# Side-chain requirements of a nanobody against a flavodoxin family protein

An arginine projects from a helix at the binding site of this flavodoxin family protein from Fusobacteriaceae, offering both a positive charge and a long aliphatic stem. Glutamates, aromatic residues and a leucine-bearing loop lie around it. The binder was a 118-residue nanobody, numbered sequentially along its chain. All structures, and all verdicts on whether a mutation helped binding, were computed rather than measured.

Target sequence: MTDRTLVVYSSLTGNTKAVAEKIFDIIEGDKEIVSINNIKNVDTDNFQKIIIGFWVDKGTADKRTKDFIKTLSNKKIAFLGTLGADPESQHGNDVRERVSKLCSEKNTLLGGFLCRGKIDPKLVEKMGKFPFKLVHPLTPERLARIEAAKSHPNEKDFLEAQEYFKNIL

Starting nanobody: QVQLVESGGGLVRPGGSLRLSCAASGSTITPFSMGWYRQAPGKQRELVARINSDGTTNYADSVKGRFTISRDNAKNAVYLQMNSLKPEDTAVYYCNAIFLGRHVLAYWGQGTQVTVSS

Backbone model:
């Protein structure tokens, strides 16, 4: 009998939800998926494996995700995160390190995966308007990052995530 | 790819000391976060100590002040010095390595038995 698996996702604009659902599809055995908004309705003591999906906020997992991880102990944890930047950049490396450290403090870390996701269109629109335009200008680098992220997450990202999680679960 | 082999376990009386070693092969441990876990019969595996690549450490409350984790990147090894051993420290001890590459990868040793008994 294999471990029962819970997928918990925190998603701001749908990127993390989309990837989490694709990972959920390939999990074998007893499984449940839940939004972090509804985590209070789930008894995590019933699950030995927890896959945690987050969006990247200020170089790490979002606050609700970090708070949730801190409530866990003696679980097998894997994570997936979505960010607008290149997952292989220094920013992505920093996120992996910070979240891995958090997940391994009281739990057994199985692995972690980062995926590029489109940047919130509402945020992009706001960045182009006064006063944010003066404080947070849309530099050529920022515009290029926004454009590169528009097509993500995509089918290739989903397949890569599924392949990765098949190998670590 | 990475292989971890624990040694140094054994039988010891309460209050005694043991030093566990974890030898790594297949890759340098320099970029890895290294850890010791333990599992007693009928219990879940629990973290004992972790030492990150930057040298920072984390300990379970139950072992603070008694156990010390260290790493020697040149010898490709990680150690757990266990002092003031108690019967409740009896367990199989496992070495763990976490690689923070393109994807996060975790590796485990086969374990070494520590028995604390009068």
């Amino acid at each position: 009998m294999t471990d029962r698996t819970l997928v918990v996702y925190s998603s701001l604009t749908g990127n993390t939800k989309a990837v989490a659902e694709k990972i959920f599809d390939i999990i074998e055995g007893d499984k449940e998926i839940v939004s972090i908004n509804n985590i209070k309705n789930v008894d995590t003591d019933n699950f030995q494996k927890i896959i945690i999906g987050f969006w990247v906020d200020k170089g790490t997992a979002d606050k609700r995700t970090k708070d949730f991880i801190k409530t866990l102990s003696n679980k097998k944890i894997a994570f997936l995160g979505t960010l607008g930047a290149d997952p292989e950049s220094q920013h992505g490396n920093d996120v992996r390190e910070r979240v891995s450290k958090l997940c391994s403090e009281k739990n057994t870390l199985l692995g972690g995966f980062l995926c590029r996701g489109k940047i919130d269109p509402k945020l992009v629109e706001k960045m182009g308007k006064f006063p944010f335009k003066l404080v947070h200008p849309l530099t050529p680098e920022r515009l290029a990052r926004i454009e590169a992220a528009k097509s993500h997450p995509n089918e290739k990202d989903f397949l890569e995530a599924q392949e990765y999680f098949k190998n670590i679960l | 790819q990475v292989q971890l082999v624990e040694s140094g376990g054994g039988l010891v009386r309460p209050g005694g000391s043991l030093r566990l070693s974890c030898a790594a092969s297949g890759s340098t441990i320099t970029p890895f976060s290294m850890g010791w876990y333990r599992q007693a019969p009928g219990k879940q595996r629990e973290l004992v100590a972790r030492i990150n690549s930057d040298g920072t450490t984390n300990y379970a409350d139950s072992v603070k002040g008694r156990f010390t984790i260290s790493r020697d990147n040149a010898k490709n090894a990680v150690y757990l010095q266990m002092n003031s051993l108690k019967p409740e420290d009896t367990a199989v001890y496992y070495c763990n390595a976490i690689f923070l590459g393109r994807h996060v990868l975790a590796y485990w040793g086969q374990g070494t038995q520590v028995t604390v008994s009068s």

In the starting model, the binder's CDR3 met target Arg96 and the strand bearing Gly112, CDR2 lay against Ser104 and Glu105, and the framework reached Asn107 and Thr108. Each variant was compared with the best design so far, termed the parent.

## 1. Ala106Met

The sequence containing Ala106Met was predicted to bind far more loosely. In the parent, this CDR3 alanine only grazed target Leu109 and Leu110. The variant could not be placed reliably on the target, perhaps because methionine needed more room than this loop allowed.

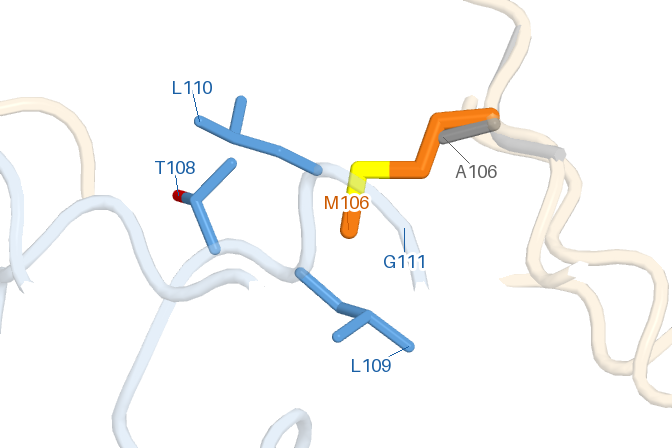
Ala106Met, overlaid on the parent's pose near target Leu109 and Leu110, with the old side chain gray, the new one orange and target residues blue. Here and below, any dashes link polar atoms that lie close in one sampled model; the description keeps to bonds found in a majority of the models.

## 2. Arg50His

Introducing Arg50His greatly weakened predicted binding. The CDR2 arginine had rested against target Ser104, and no dependable arrangement emerged with histidine. The shorter, more rigid side chain may have been unable to cover the same helical surface.

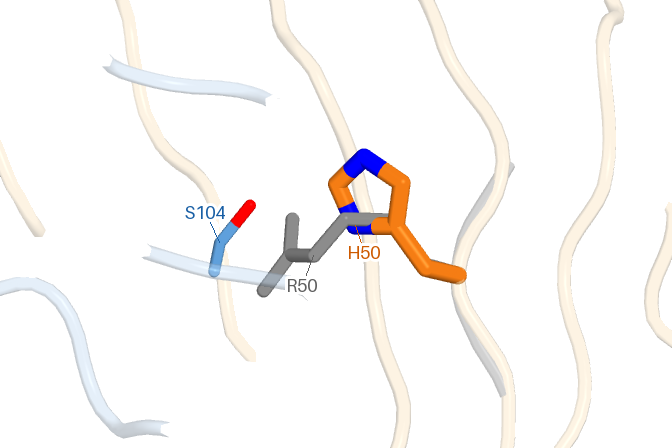
Arg50His, overlaid on the parent's pose beside target Ser104.

## 3. Asn58Tyr and Arg102Leu

Modelled engagement of the target by the Asn58Tyr/Arg102Leu variant waned sharply. Binder Asn58, in CDR2, had hydrogen-bonded to the backbone of target Glu105. Binder Arg102, in CDR3, had formed a salt bridge with target Glu88 and a backbone hydrogen bond to Arg96. The variant's position was uncertain, and neither mutation could be singled out as the cause.

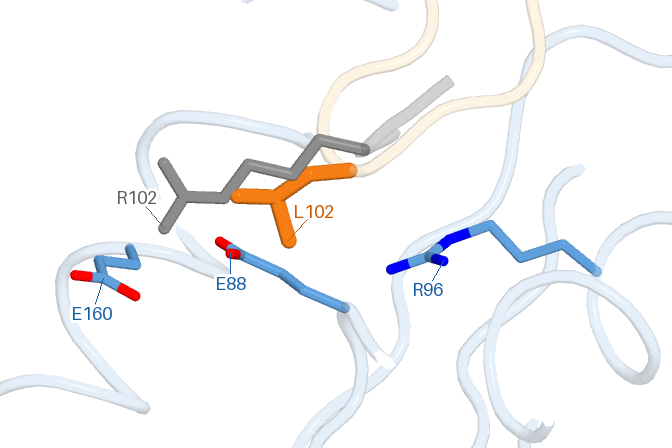
Arg102Leu with target Glu88, Arg96 and Glu160.

## 4. Ile98Thr

The sequence containing Ile98Thr was expected to bind much more loosely. This CDR3 isoleucine had leaned against target Leu109, whereas the variant found no convincing placement. Threonine is smaller and carries a hydroxyl, which probably made it a poor partner for a hydrophobic leucine.

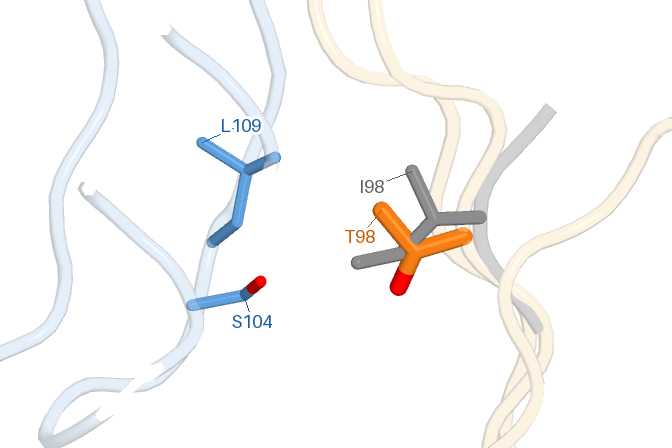
Ile98Thr, overlaid on the parent's pose near target Ser104 and Leu109.

## 5. Thr56Gln and Arg102Trp

With Thr56Gln and Arg102Trp introduced, predicted binding stayed about the same. CDR2 position 56 lost its faint contact with target Lys101. Binder Trp102 gave up the salt bridge but still lay against target Glu88 and kept the backbone hydrogen bond to Arg96.

The nanobody also shifted. Its Tyr37 and Gln39 gained hydrogen bonds to target Ser104 and Asn74, respectively, while its Asn58 lost the bond to Glu105 and its Ile98 left Leu109. These changes may have offset one another, and the starting design remained the parent.

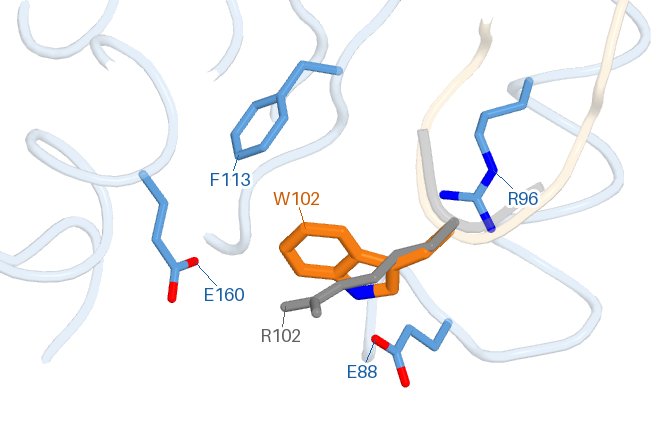
Arg102Trp with target Glu88, Arg96, Phe113 and Glu160.

## 6. Leu100Ser and Gly101Leu

Computed engagement by the Leu100Ser/Gly101Leu variant intensified greatly, and it became the parent. In CDR3, Leu100 had touched target Glu97, whereas the new serine lay against target Arg96. Binder position 101 kept its backbone hydrogen bond to that arginine.

A small polar residue may have suited this charged helix better than leucine, although the mutations were not tested separately. The contacts did not explain so large a gain, since binder Arg102 lost target Glu88 and binder His103 lost Phe113.

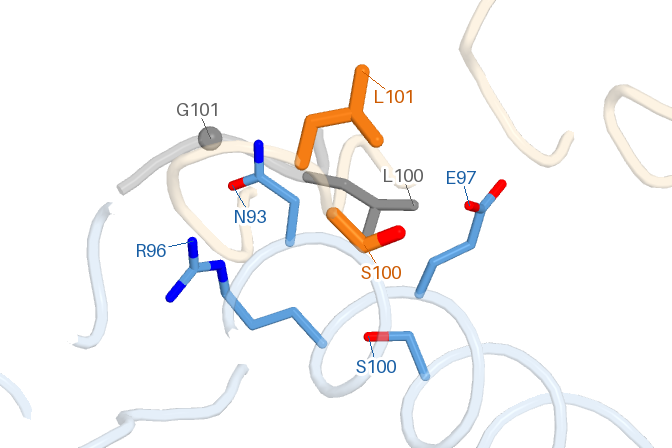
Leu100Ser and Gly101Leu with target Asn93, Arg96, Glu97 and Ser100.

## 7. Phe32Leu

The sequence containing Phe32Leu was predicted to bind more tightly and was carried forward. The CDR1 phenylalanine had made no consistent contact, but leucine settled against target Glu97. Binder Ser100 gained a hydrogen bond to target Arg96, and binder Arg102 recovered its salt bridge with Glu88. Binder Asn58 lost its bond to Glu105, and binder Val104 lost contact with Leu109. Leucine plausibly fitted the glutamate's aliphatic stem better than a rigid ring did.

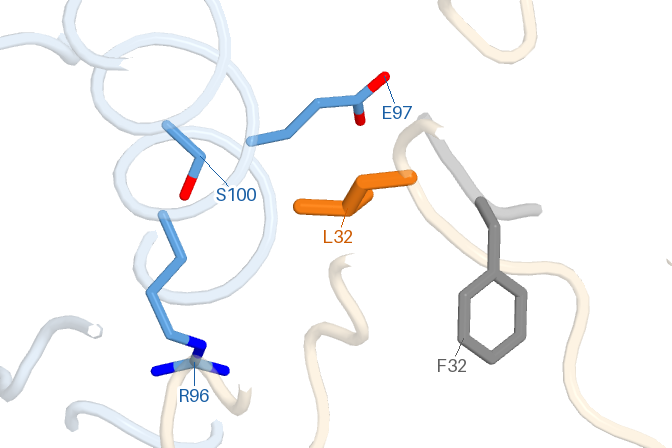
Phe32Leu with target Arg96, Glu97 and Ser100.

## 8. Ser53Arg and Leu101Gly

Introducing Ser53Arg and Leu101Gly improved predicted binding, and both were retained. The CDR2 serine had scarcely reached target Glu97, whereas the long, positive arginine formed a salt bridge with it. The restored binder Gly101 kept its backbone hydrogen bond to target Arg96, although binder Arg102 lost its own. The new charge pair was a plausible source of the gain, but its effect was not isolated.

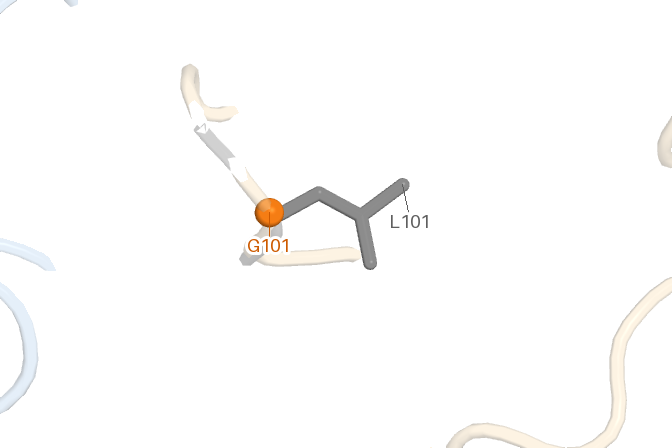
Leu101Gly, with no target residue close enough to be drawn.

## 9. Ile98Leu

Modelled engagement by the Ile98Leu variant persisted essentially unchanged. Leucine met target Leu109 just as isoleucine had, suggesting that hydrophobic bulk mattered more here than the position of the branch. The parent kept isoleucine.

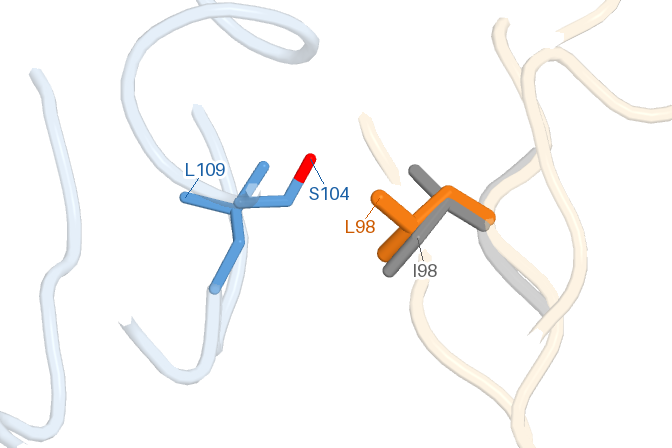
Ile98Leu with target Ser104 and Leu109.

## 10. Asn58Gln

The sequence containing Asn58Gln was expected to bind about as tightly as the parent and was not adopted. Binder Asn58 by now simply rested against target Glu105, and glutamine did likewise. Lengthening the amide side chain apparently added nothing useful.

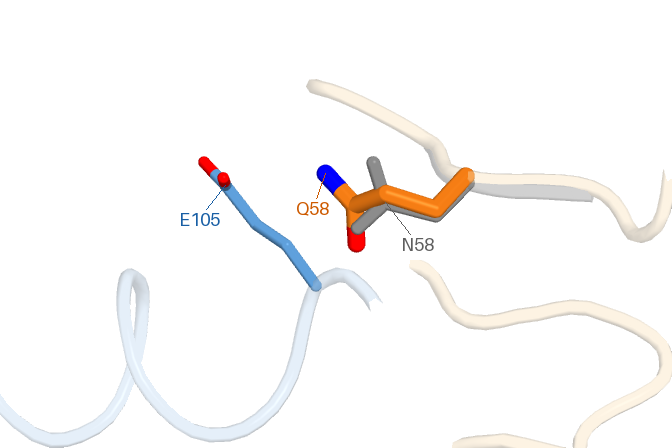
Asn58Gln beside target Glu105.

## 11. Leu32Ala

When Leu32Ala was introduced, predicted binding weakened. Alanine did not maintain the leucine's contact with target Glu97. Binder Ser100 moved against that glutamate and lost its hydrogen bond to Arg96, while binder Arg102 and His103 lost contacts the parent had with target Glu160 and Phe113, respectively. New hydrogen bonds from binder Arg50 and Asn58 to the target backbone did not compensate. Alanine therefore seemed too short for a space that leucine filled better than phenylalanine.

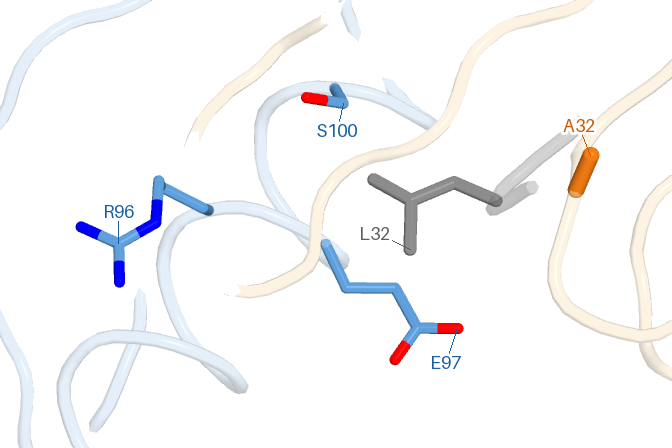
Leu32Ala with target Arg96, Glu97 and Ser100.

## 12. Ile98Arg and Gly101Thr

Computed engagement by the Ile98Arg/Gly101Thr variant fell steeply, and no trustworthy complex was obtained. Arginine replaced the hydrophobic partner of target Leu109 with a charge, and threonine added a branch where the binder's backbone had bonded to target Arg96. The first was consistent with the result for Ile98Thr, but either could have contributed.

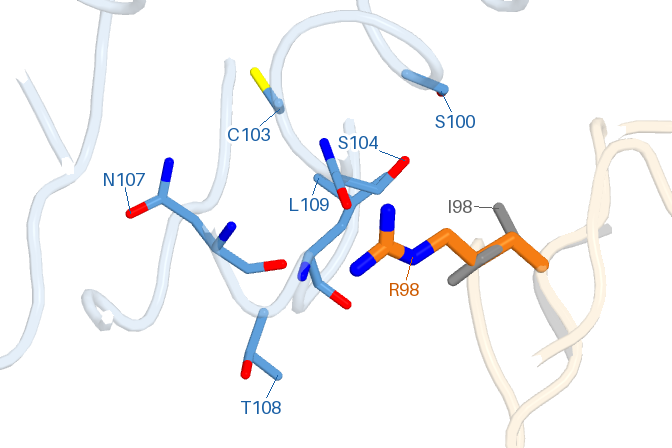
Ile98Arg, overlaid on the parent's pose near target Ser104, Asn107, Thr108 and Leu109.

## 13. Leu32Val and Val104Phe

The sequence containing Leu32Val and Val104Phe was predicted to bind far more loosely. Binder Val104, in CDR3, had nestled among target Phe79, Arg96, Gly111 and Gly112, with its backbone hydrogen-bonded to Tyr164 and to the backbone of Gly112. The variant's orientation could not be established. Phenylalanine may have overfilled this recess, although shortening binder Leu32 could also have cost its contact with target Glu97.

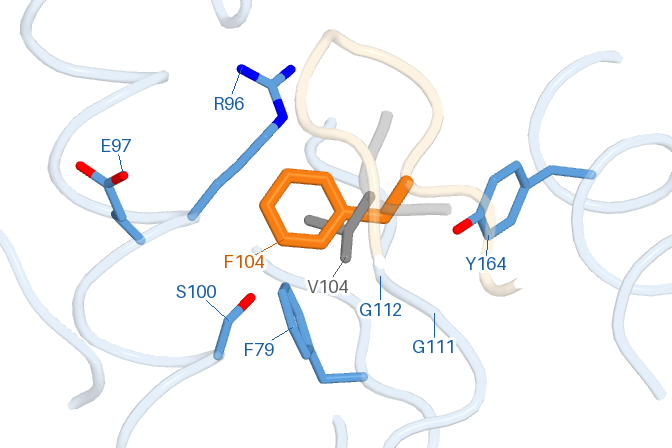
Val104Phe with target Phe79, Arg96, Gly111, Gly112 and Tyr164.

## 14. Ile98Val and His103Asn

Introducing Ile98Val and His103Asn weakened predicted binding. Both CDR3 positions kept their target partners, Leu109 for valine and Phe113 and Tyr164 for asparagine. Binder Arg102 regained its backbone hydrogen bond to target Arg96 but lost its salt bridge with Glu160. The smaller side chains may have covered their hydrophobic and aromatic neighbors less fully, though their separate effects were unknown.

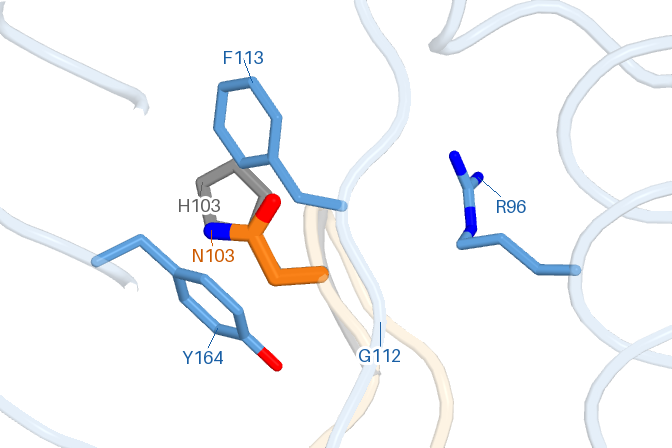
His103Asn with target Arg96, Gly112, Phe113 and Tyr164.

## 15. Gly101Ser

Modelled engagement by the Gly101Ser variant remained much the same, so glycine was kept. Serine preserved the hydrogen bond to target Arg96, as leucine had earlier. This position appeared to act through its backbone, with little need for a side chain.

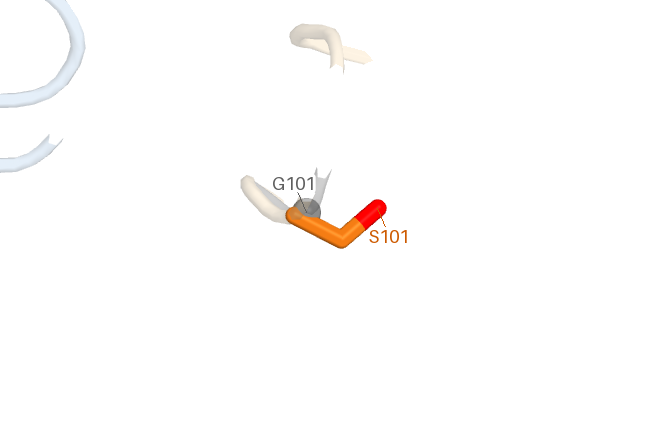
Gly101Ser, with no target residue close enough to be drawn.

## What the predictions favored

The best design was variant 8, which differed from the start by Phe32Leu, Ser53Arg and Leu100Ser. It was predicted to bind far better than the starting nanobody, and its interface was modelled with confidence.

Final nanobody: QVQLVESGGGLVRPGGSLRLSCAASGSTITPLSMGWYRQAPGKQRELVARINRDGTTNYADSVKGRFTISRDNAKNAVYLQMNSLKPEDTAVYYCNAIFSGRHVLAYWGQGTQVTVSS

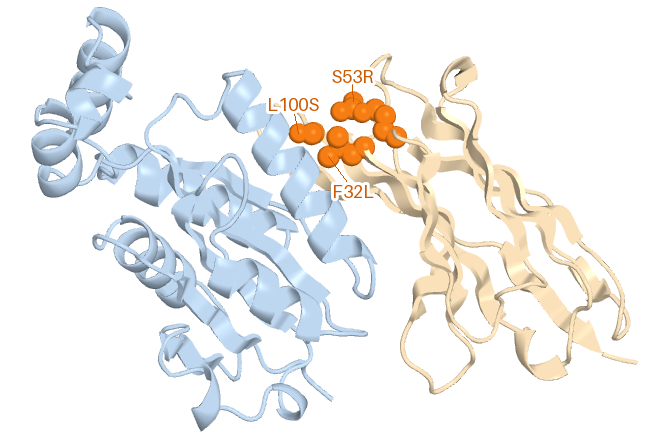
The final complex, with the target pale blue, the binder pale orange and side chains that differ from the start shown as orange spheres.

Around target Arg96 and Glu97, the predictions favored leucine at binder position 32, serine at 100 and arginine at 53, the last two supported only by paired mutations. Binder position 101 supplied a backbone hydrogen bond, for which glycine or serine sufficed. Binder Arg102 paired with target Glu88 and Glu160, although its charge had appeared dispensable in an earlier variant.

Elsewhere, the models favored isoleucine or leucine at binder position 98 against target Leu109, and arginine at 50 against Ser104. They also supported keeping the binder's compact Val104 beside target Gly112 and its His103 ring against Phe113 and Tyr164, though neither was changed alone. Binder position 58 accepted either amide. Binder Asn52 and Asp54 met target Lys101, and Tyr37 and Trp108 met Thr108, but these were never varied.

The predictions argued against methionine at binder position 106, histidine at 50, a polar residue at 98, and alanine or phenylalanine at 32. Less certainly, they also discouraged a bulky ring at 104.